# Antibody replacements against an Algimonas DUF952 protein

The target is a DUF952 domain-containing protein from Algimonas: MPIDPTPTPSEPAFIYKIFSPADWATFQCDGLTHGSVLDQTDGFIHFSTIGQLQGTLDRHYATAAQIVLAEIDRTALNGSELCWESSRGGALFPHLYGSLPRSALRRHWILRPGSDGRYDVSAIG

The starting antibody Fv, numbered sequentially along each chain, is: VH: QVQLVQSGSELKKPGASVRISCKASGYTYKGGRINWVRQAPGQGLEWMGWIGLYRGETTYAQAFTGRFVFSLDTSVNTAYLQINSLEAGDTAVYYCARRGHIDDDPGDYWGQGTLVTVSS VL: QSALTQPPSASGSPGQSVTISCTGTSSDIGGYNYVSWYQQHPGSAPKLIIYEVSKRPSGVPDRFSGSKSGNTASLTVSGLQAEDEADYYCSSYTSSATTVFGGGTKLTVL

Backbone model:
Amino acid sequence: MPIDPTPTPSEPAFIYKIFSPADWATFQCDGLTHGSVLDQTDGFIHFSTIGQLQGTLDRHYATAAQIVLAEIDRTALNGSELCWESSRGGALFPHLYGSLPRSALRRHWILRPGSDGRYDVSAIG
Amino acid sequence: QVQLVQSGSELKKPGASVRISCKASGYTYKGGRINWVRQAPGQGLEWMGWIGLYRGETTYAQAFTGRFVFSLDTSVNTAYLQINSLEAGDTAVYYCARRGHIDDDPGDYWGQGTLVTVSS
Amino acid sequence: QSALTQPPSASGSPGQSVTISCTGTSSDIGGYNYVSWYQQHPGSAPKLIIYEVSKRPSGVPDRFSGSKSGNTASLTVSGLQAEDEADYYCSSYTSSATTVFGGGTKLTVL
């Protein structure tokens, strides 16, 4: 018999926010963000796990010339505001029903697409 | 699947009030906004505003800051549009609409529309 | 207040391409990349066909394409088919954190 199955995946310590350069500049200036226009329209800030990043970039950022990828310490966020909710594809994504403080930021990368037009996030993590 | 189902058509006299419901189902998260959109007969779409599903916050387009009231009953996942002191010019189809998930390929979801006719 | 300006009608023959314009200001189309296009057949609710200027929701054929230049967004429908006969509306996010629609374009397939 196989060894007991691994526990249901726990919430990861780090989650990722993709910023436009303009939204990044505003976040740095203000010390917090309520998210992009789309985040605000949805009523929460969208994040990705490390495993979700490539898909999000490919699906939604294929024509972006540059992004800023922010690694966020999930444990620095208000846990009652962070919800793991199903997308239309069924996967659970972290959604923050509140503001993202700069104090939760661990590191960031300024990324441009490679010659194939895709962002390479394989070295992140 | 997300679905928005609106209440049936209404025939009202000037001065009366009407309340249109928009029941949401099939969504898997707490947030989002219900947008209200008006379309008078033979005319284009007018954005009226929205109500936030998590906190009930509202934004109204300037033309709709008076007699039009958005509300929620989260216990039955239903948004409401109330129109007070109805005028003949309020005759229109009223739609509720909601954006899909940004984490995926967002579509949108529209109710089937509710015709309100204001006639003496 | 600020409505987006669309031509009231457009037409083309099957197989041709047609482009519908949507002109706003720097406070909406010119300032943001949050332009959408909706298709509405008679008696039906609008259907989203383009979002964020040029992206298509799943299920929308690639013969629908969107773009913008300055304060003008454009919807191009190539390879026209009879079912493309409908009303088309643009919309944009505004600097007042509101949404505005264009006046609509009736597309006739000849």
């Amino acid at each position: 018999m196989p060894i007991d199955p691994t526990p249901t995946p726990s919430e990861p310590a780090f989650i990722y926010k993709i910023f436009s350069p303009a939204d990044w500049a505003t976040f740095q200036c203000d010390g917090l963000t309520h998210g992009s226009v789309l985040d605000q329209t949805d009523g929460f800030i969208h994040f990705s796990t490390i495993g979700q990043l490539q898909g999000t970039l490919d699906r939604h950022y294929a024509t972006a010339a540059q992004i800023v990828l922010a690694e966020i310490d999930r444990t620095a966020l208000n846990g009652s505001e962070l919800c793991w909710e199903s997308s239309r594809g069924g996967a659970l994504f972290p959604h923050l029903y509140g503001s993202l403080p700069r104090s939760a930021l661990r590191r960031h990368w300024i990324l441009r697409p490679g010659s194939d037009g895709r962002y390479d996030v394989s070295a992140i993590g | 699947q997300v679905q928005l189902v609106q209440s049936g058509s209404e025939l009202k006299k000037p001065g009366a009030s009407v309340r249109i419901s928009c029941k949401a189902s099939g969504y898997t998260y707490k947030g989002g906004r219900i947008n209200w959109v008006r379309q008078a007969p033979g005319q284009g779409l007018e954005w009226m505003g929205w109500i936030g599903l998590y906190r009930g916050e509202t934004t109204y387009a300037q033309a709709f800051t008076g007699r039009f009231v958005f509300s929620l009953d989260t216990s039955v996942n239903t948004a409401y549009l109330q129109i007070n002191s109805l005028e003949a010019g309020d005759t229109a189809v009223y739609y509720c609409a909601r954006r899909g998930h940004i984490d995926d390929d967002p579509g949108d979801y529209w109710g089937q529309g509710t015709l309100v006719t204001v006639s003496s | 207040q600020s409505a987006l300006t669309q031509p009231p009608s457009a037409s083309g023959s099957p197989g041709q391409s047609v482009t519908i314009s949507c002109t706003g200001t720097s406070s909406d189309i010119g300032g943001y990349n949050y332009v959408s296009w909706y298709q509405q057949h008679p008696g039906s609710a609008p259907k989203l066909i383009i979002y964020e200027v040029s992206k298509r929701p799943s299920g929308v054929p690639d013969r629908f394409s969107g773009s913008k230049s300055g304060n003008t967004a454009s919807l191009t429908v190539s390879g026209l088919q009879a079912e493309d006969e409908a009303d088309y509306y643009c919309s944009s996010y505004t600097s007042s954190a509101t949404t505005v629609f264009g006046g609509g374009t009736k597309l006739t397939v000849l």

None of these binders has been made or tested, so all structures and binding effects are predictions.

## The heavy-chain loops and the light-chain edge

Q: Heavy-chain R33 hydrogen-bonds to the backbone of target Q40 and touches T41, while heavy-chain Y54 rests on target Y97. Give a verdict on R to H at position 33 with Y to F at position 54: tighter, looser or the same predicted binding?

A: Tighter, by prediction, and this variant becomes the current lead. H33 hydrogen-bonds to the backbone of target T41 and fits against T41, D42 and G43. F54 touches target E81 as well as Y97. The antibody shifts, gaining light-chain contacts with target V37, R59 and H60 while heavy-chain T28 and Y29 lose theirs. A compact ring may suit position 33, but the replacements' contributions cannot be separated here.

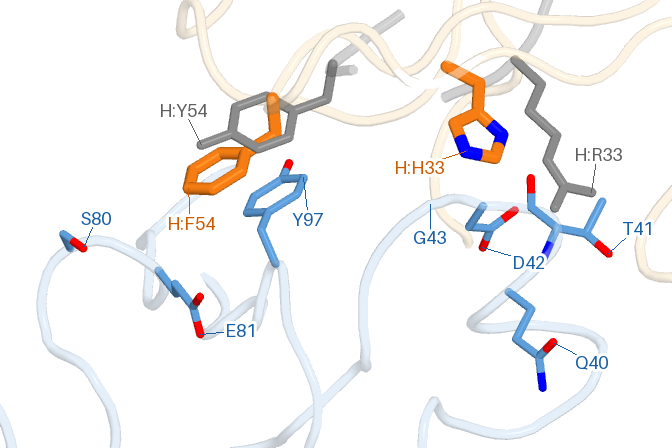
Heavy-chain R to H at position 33 and Y to F at position 54 near target T41, D42, E81 and Y97, with old side chains gray, new ones orange and target residues blue. These views use one predicted model apiece and draw its polar contacts as dashes; the text counts only contacts that most of the models share.

Q: Light-chain Y34, in CDR-L1, lies against target L38. Describe how a variant with Y to L at position 34 is predicted to bind compared with the current lead.

A: It is predicted to bind far more weakly and is set aside. L34 touches target V37 instead, light-chain Y93 leaves target L38, and light-chain E52 and K55 lose their hydrogen bonds to target H60 and R59. The broad ring probably helps seat the whole light chain.

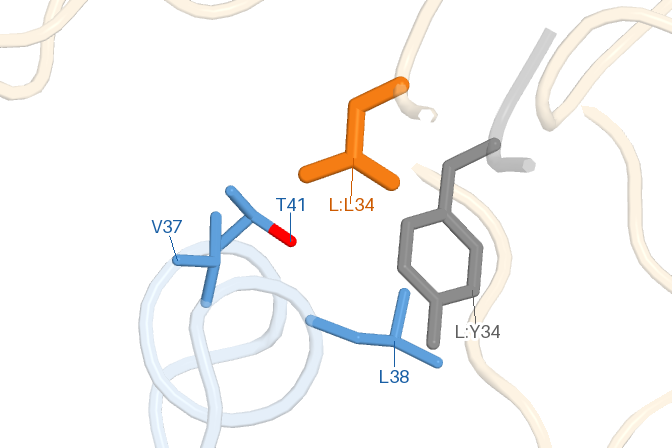
Light-chain Y to L at position 34, beside target V37, L38 and T41.

Q: Heavy-chain G31 grazes target E85 and Y97, and light-chain A97 touches target Q40. After G to N at position 31 and A to T at position 97, how well is the antibody expected to bind?

A: Much less well than before, the prediction says, so neither is kept. N31 meets target F44, T97 stays on target Q40, and heavy-chain H33 loses target G43. A side chain at 31 may distort CDR-H1, though these small contact changes hardly explain the drop.

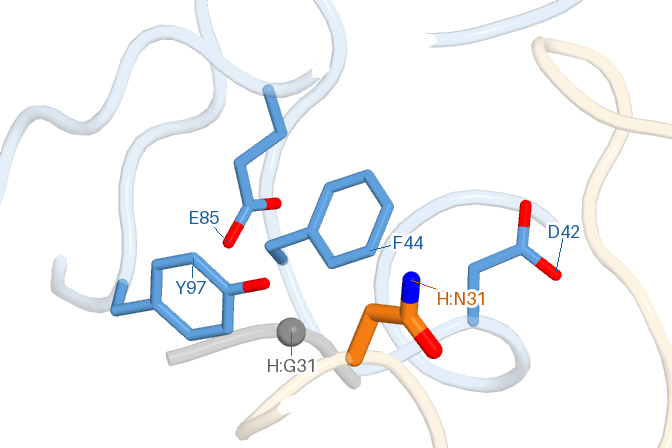
Heavy-chain G to N at position 31, near target F44, E85 and Y97.

Q: Heavy-chain Y29 has no lasting target contact, and the backbone of heavy-chain G32 hydrogen-bonds to target Y97. True or false: Y to S at position 29 with G to P at position 32 strengthens predicted binding.

A: True, predicted binding improves, and this becomes the current lead. S29 touches target E85, and P32 sits against target D42 and F44. The backbones of heavy-chain K30 and H33 gain hydrogen bonds to target E85 and D42 respectively, and heavy-chain R99 forms a salt bridge with that aspartate. Proline may stiffen the loop in a useful shape, although serine could share the credit.

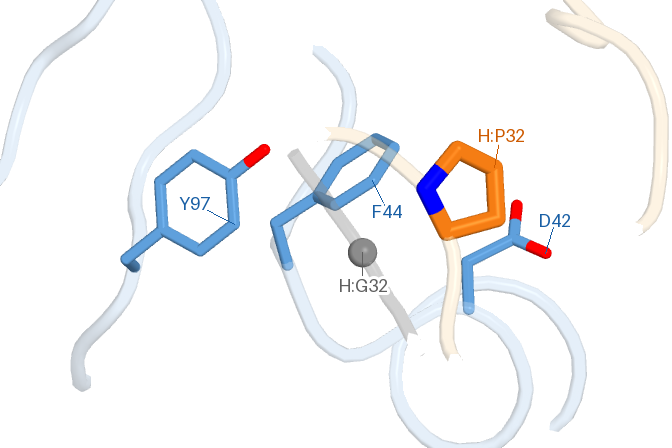
Heavy-chain G to P at position 32, near target D42, F44 and Y97.

## Around target D42 and its flanks

Q: Heavy-chain H33 hydrogen-bonds to the backbones of target T41 and D42 and nestles against D42 and G43. Could you describe briefly how H to A at position 33 fares against the current lead?

A: It fares far worse in the prediction, so histidine stays. A33 keeps only the backbone bond to target D42, and heavy-chain H101 loses target H95. The imidazole apparently supplies packing and a hydrogen bond that a methyl group cannot.

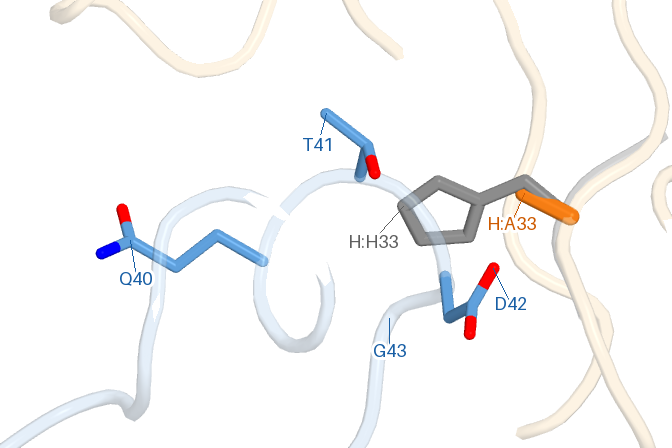
Heavy-chain H to A at position 33, beside target T41, D42 and G43.

Q: Heavy-chain P32 rests on target D42 and F44, and heavy-chain R99, in CDR-H3, pairs with that same D42. What would you expect P to G at position 32 with R to M at position 99 to do to binding, if anything?

A: Weaken it, according to the prediction, and the current lead stands. G32 only brushes the target and M99 makes no stable contact, although light-chain Y93 gains a hydrogen bond to target D42. A floppier loop, the missing salt bridge or both could be responsible.

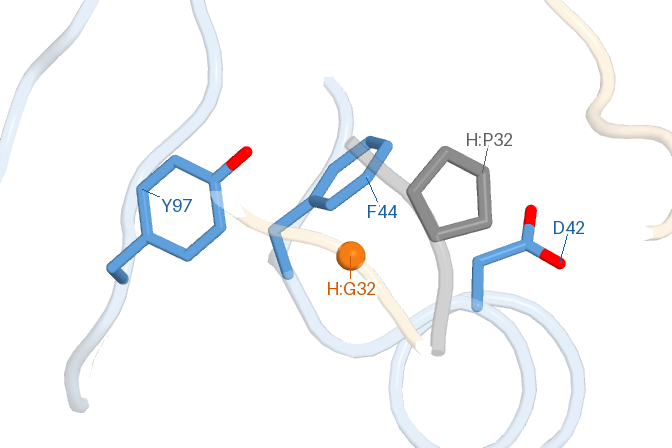
Heavy-chain P to G at position 32, near target D42, F44 and Y97.

Q: Heavy-chain S29 touches target E85. Heavy-chain R55, in CDR-H2, forms a salt bridge with target E81 and a hydrogen bond to the Y97 backbone. Give a verdict on S to A at position 29 with R to L at position 55: tighter, looser or the same in the model?

A: Looser in the model, so both are dropped. Neither new residue holds a target contact, and heavy-chain K30 loses its backbone bond to target E85. This acidic patch probably prefers polar partners, though either replacement might account for the loss.

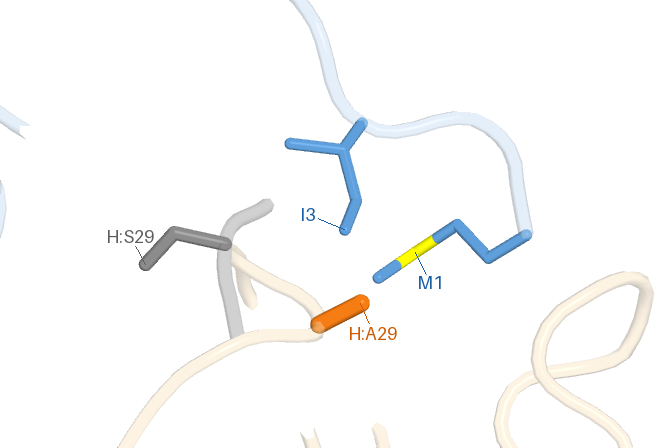
Heavy-chain S to A at position 29 near target M1 and I3, with the old binder superimposed on the new pose.

Q: Heavy-chain D105, in CDR-H3, lies against target R88 in a salt bridge. Describe the predicted binding of D to T at position 105 relative to the current lead.

A: It is predicted to bind about as the current lead does and is not adopted. T105 only skims target R88, and heavy-chain I102 and D103 lose contacts with target H60 and R59. The salt bridge may add little because water competes for both charges.

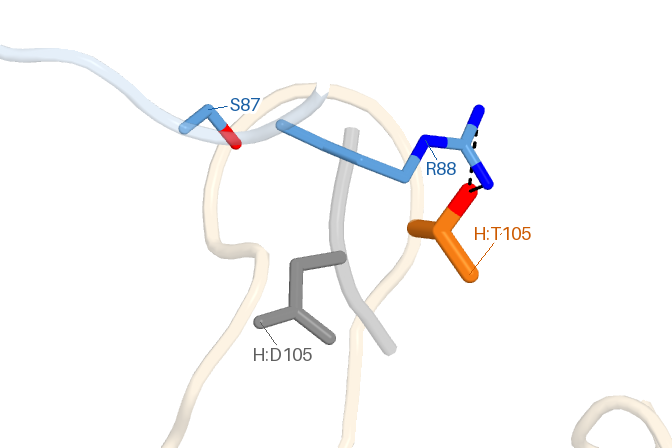
Heavy-chain D to T at position 105, beside target S87 and R88.

Q: Heavy-chain P32 contacts target D42 and F44, while heavy-chain R99 balances that aspartate's charge. After P to Y at position 32 and R to T at position 99, how well is the antibody expected to bind?

A: The expectation is much weaker binding, and the variant is discarded. Y32 keeps target F44 but leaves D42, which T99 scarcely reaches. Losing hold of target D42 is a plausible cause, with both replacements implicated.

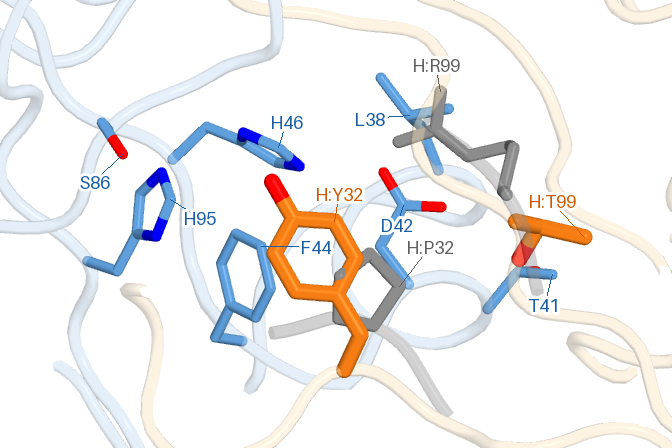
Heavy-chain P to Y at position 32 and R to T at position 99, near target D42, F44 and H95.

Q: Heavy-chain H33 sits along target T41, D42 and G43. True or false: H to Y at position 33 strengthens predicted binding.

A: False; predicted binding gets far weaker, and histidine is retained. The variant cannot be placed reliably on the target, so no contacts explain the result. Tyrosine may simply be too long for this spot.

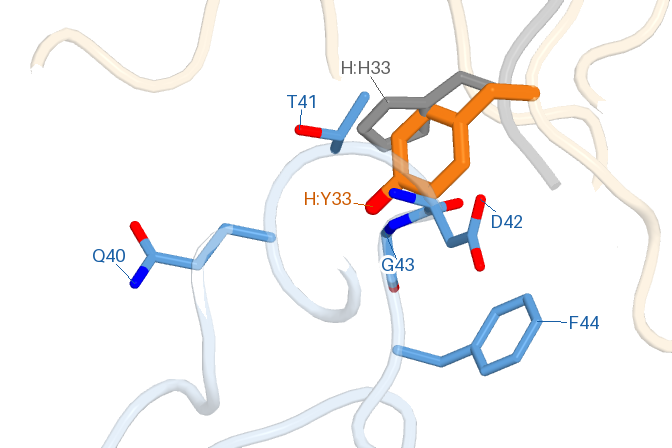
Heavy-chain H to Y at position 33 near target T41, D42 and G43, with the variant superimposed on the earlier design's pose.

Q: Heavy-chain Y27, early in CDR-H1, leans on target S87. Could you say how Y to E at position 27 fares against the current lead?

A: It fares about equally in the prediction, and tyrosine stays. E27 hydrogen-bonds to the backbone of target G89, and heavy-chain K30 picks up target C83. One peripheral contact seems to substitute for another.

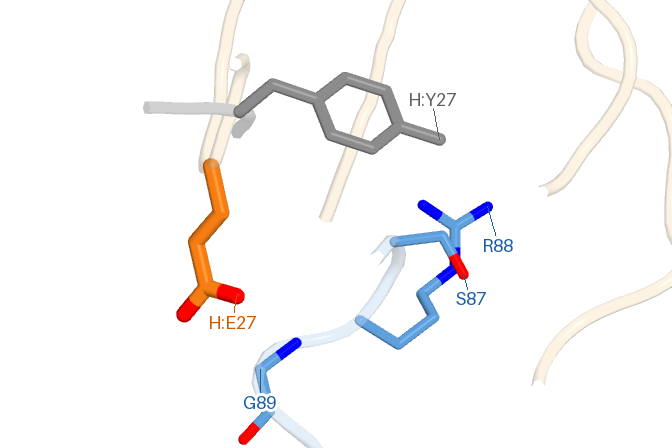
Heavy-chain Y to E at position 27, near target S87, R88 and G89.

## CDR-H1 and CDR-H3

Q: Heavy-chain H33 bonds to the target backbone at T41 and D42. Heavy-chain D103 hydrogen-bonds to target H46, H95 and, through its backbone, R59, and touches F93. What would you expect H to K at position 33 with D to I at position 103 to do to binding?

A: Weaken it greatly, by prediction, so neither is carried forward. No trustworthy bound arrangement emerges. Lysine lacks the compact ring and isoleucine's side chain cannot hydrogen-bond to the target histidines, so either might be at fault.

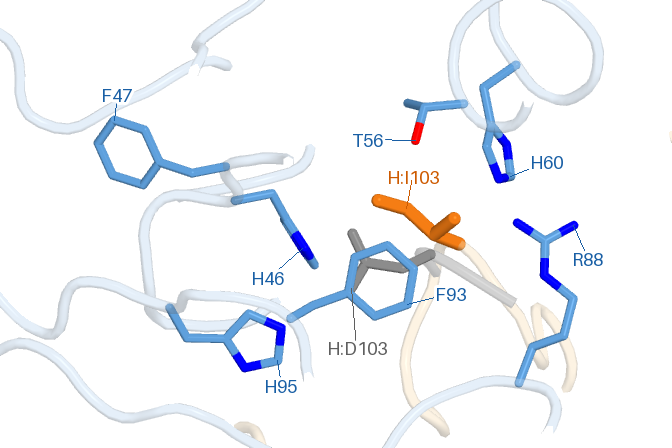
Heavy-chain D to I at position 103, near target H46, F93 and H95.

Q: Heavy-chain H33 contacts target T41 through G43, while its neighbor I34 has no consistent target contact. Give a verdict on H to R at position 33 with I to M at position 34: tighter, looser or the same predicted binding?

A: Far looser, as predicted, and the current lead is unchanged. The modelled complex is too uncertain to yield contacts. Arginine is accommodated in the starting design, so it may conflict with the loop as since altered, or methionine may disturb the loop's support.

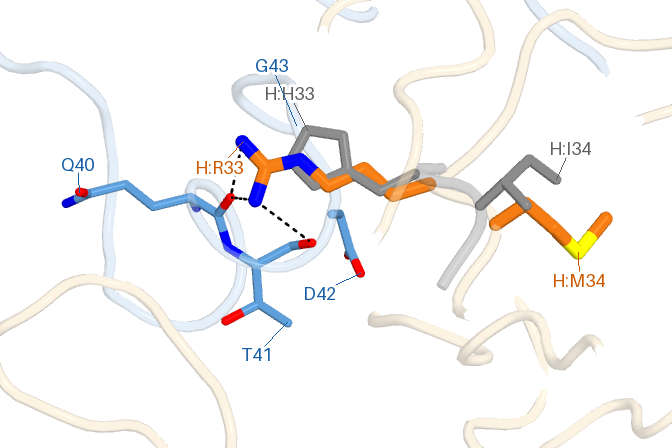
Heavy-chain H to R at position 33 and I to M at position 34, beside target Q40 through G43.

Q: The ring of heavy-chain H33 hydrogen-bonds to the backbone of target T41, and the residue lies against target D42 and G43. Describe the predicted binding of H to S at position 33 relative to the current lead.

A: It is predicted to bind far more weakly and is rejected. S33 hydrogen-bonds to the backbone of target D42, but the packing and the T41 bond vanish, as does the salt bridge from heavy-chain R99. Polarity alone seems insufficient without histidine's shape.

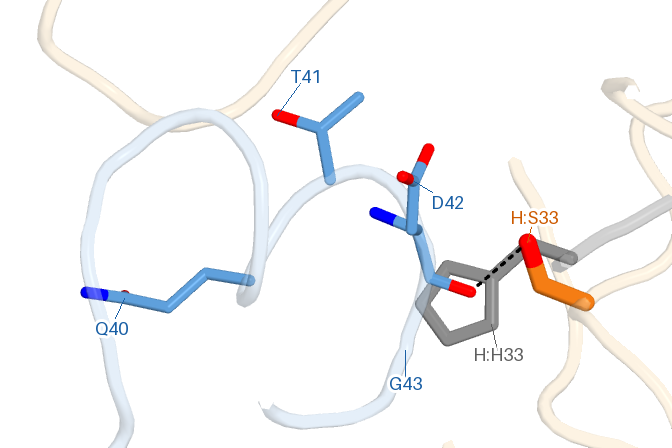
Heavy-chain H to S at position 33, beside target T41, D42 and G43.

Q: Heavy-chain R99 forms a salt bridge with target D42. After R to Q at position 99 alone, how well is the antibody expected to bind?

A: Far less well in the prediction, so arginine remains. Q99 hardly meets target D42, and heavy-chain H101 and D103 lose contacts with target H95 and R59. The charge probably anchors CDR-H3, which also fits the methionine and threonine variants.

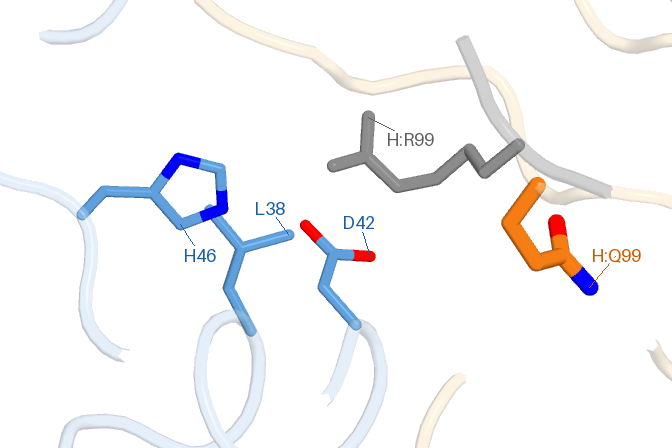
Heavy-chain R to Q at position 99, near target L38, D42 and H46.

## The surfaces around target L38 and Y97

Q: Heavy-chain I102 touches target L38, H46 and H60, and its backbone hydrogen-bonds to that H60. True or false: I to W at position 102 strengthens predicted binding.

A: True, predicted binding improves, and this becomes the current lead. W102 keeps those contacts, reaches target T56 and Y61, and adds a side-chain hydrogen bond to target H60. The indole likely fills this pocket more fully while offering a polar NH group.

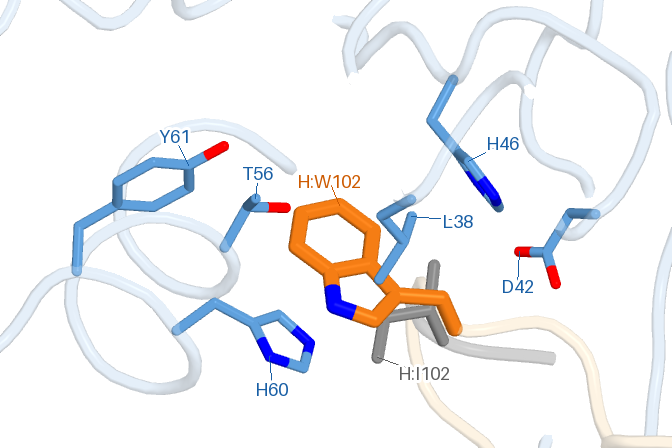
Heavy-chain I to W at position 102, among target L38, H46, T56, H60 and Y61.

Q: Heavy-chain F54 rests on target E81 and Y97, and light-chain Y93 covers target V37, L38 and T41. Could you describe how F to L at position 54 with Y to R at position 93 fares against the current lead?

A: It fares far worse in the prediction and is not kept. L54 retains only target Y97. R93 leaves target V37 but adds hydrogen bonds to L38 and T41 and a salt bridge with D42. Heavy-chain T28 and S29 lose their bonds to target S86 and E85. The new polar contacts may not repay the lost aromatic packing, though neither replacement is tested alone.

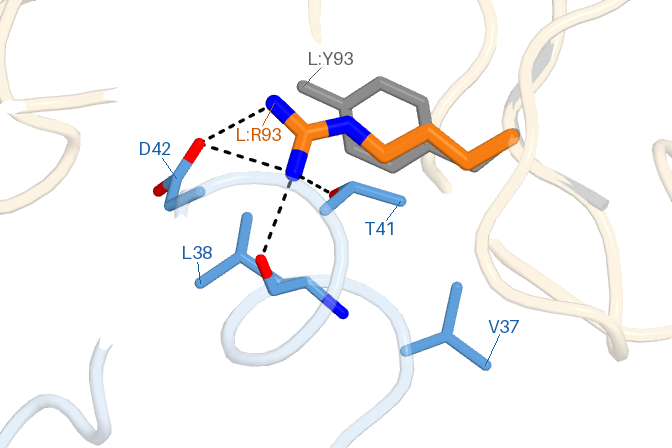
Light-chain Y to R at position 93, near target V37, L38, T41 and D42.

## The whole interface

The best design is the W102 variant, predicted to bind far better than the start. Its replacements are all heavy-chain: Y to S at position 29, G to P at 32, R to H at 33, Y to F at 54 and I to W at 102.

Its sequence is: VH: QVQLVQSGSELKKPGASVRISCKASGYTSKGPHINWVRQAPGQGLEWMGWIGLFRGETTYAQAFTGRFVFSLDTSVNTAYLQINSLEAGDTAVYYCARRGHWDDDPGDYWGQGTLVTVSS VL: QSALTQPPSASGSPGQSVTISCTGTSSDIGGYNYVSWYQQHPGSAPKLIIYEVSKRPSGVPDRFSGSKSGNTASLTVSGLQAEDEADYYCSSYTSSATTVFGGGTKLTVL

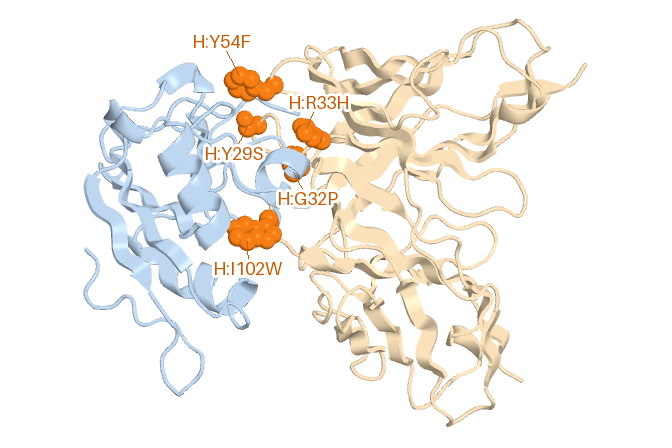
The final complex, with the target pale blue, the binder pale orange and side chains that differ from the start as orange spheres.

The predictions most clearly favor heavy-chain histidine at 33 against target T41 through G43, arginine at 99 opposite target D42, and tryptophan at 102 beside target H60, together with light-chain tyrosine at 34 on target L38. Paired replacements give less direct support for heavy-chain S29, G31, P32, F54, R55 and D103 and light-chain Y93. Heavy-chain positions 27 and 105 each tolerate the replacement tried.

The predictions disfavor smaller or longer side chains at heavy-chain 33, a neutral residue at heavy-chain 99, and trading the aromatic rings around target L38 for leucine or, less certainly, arginine.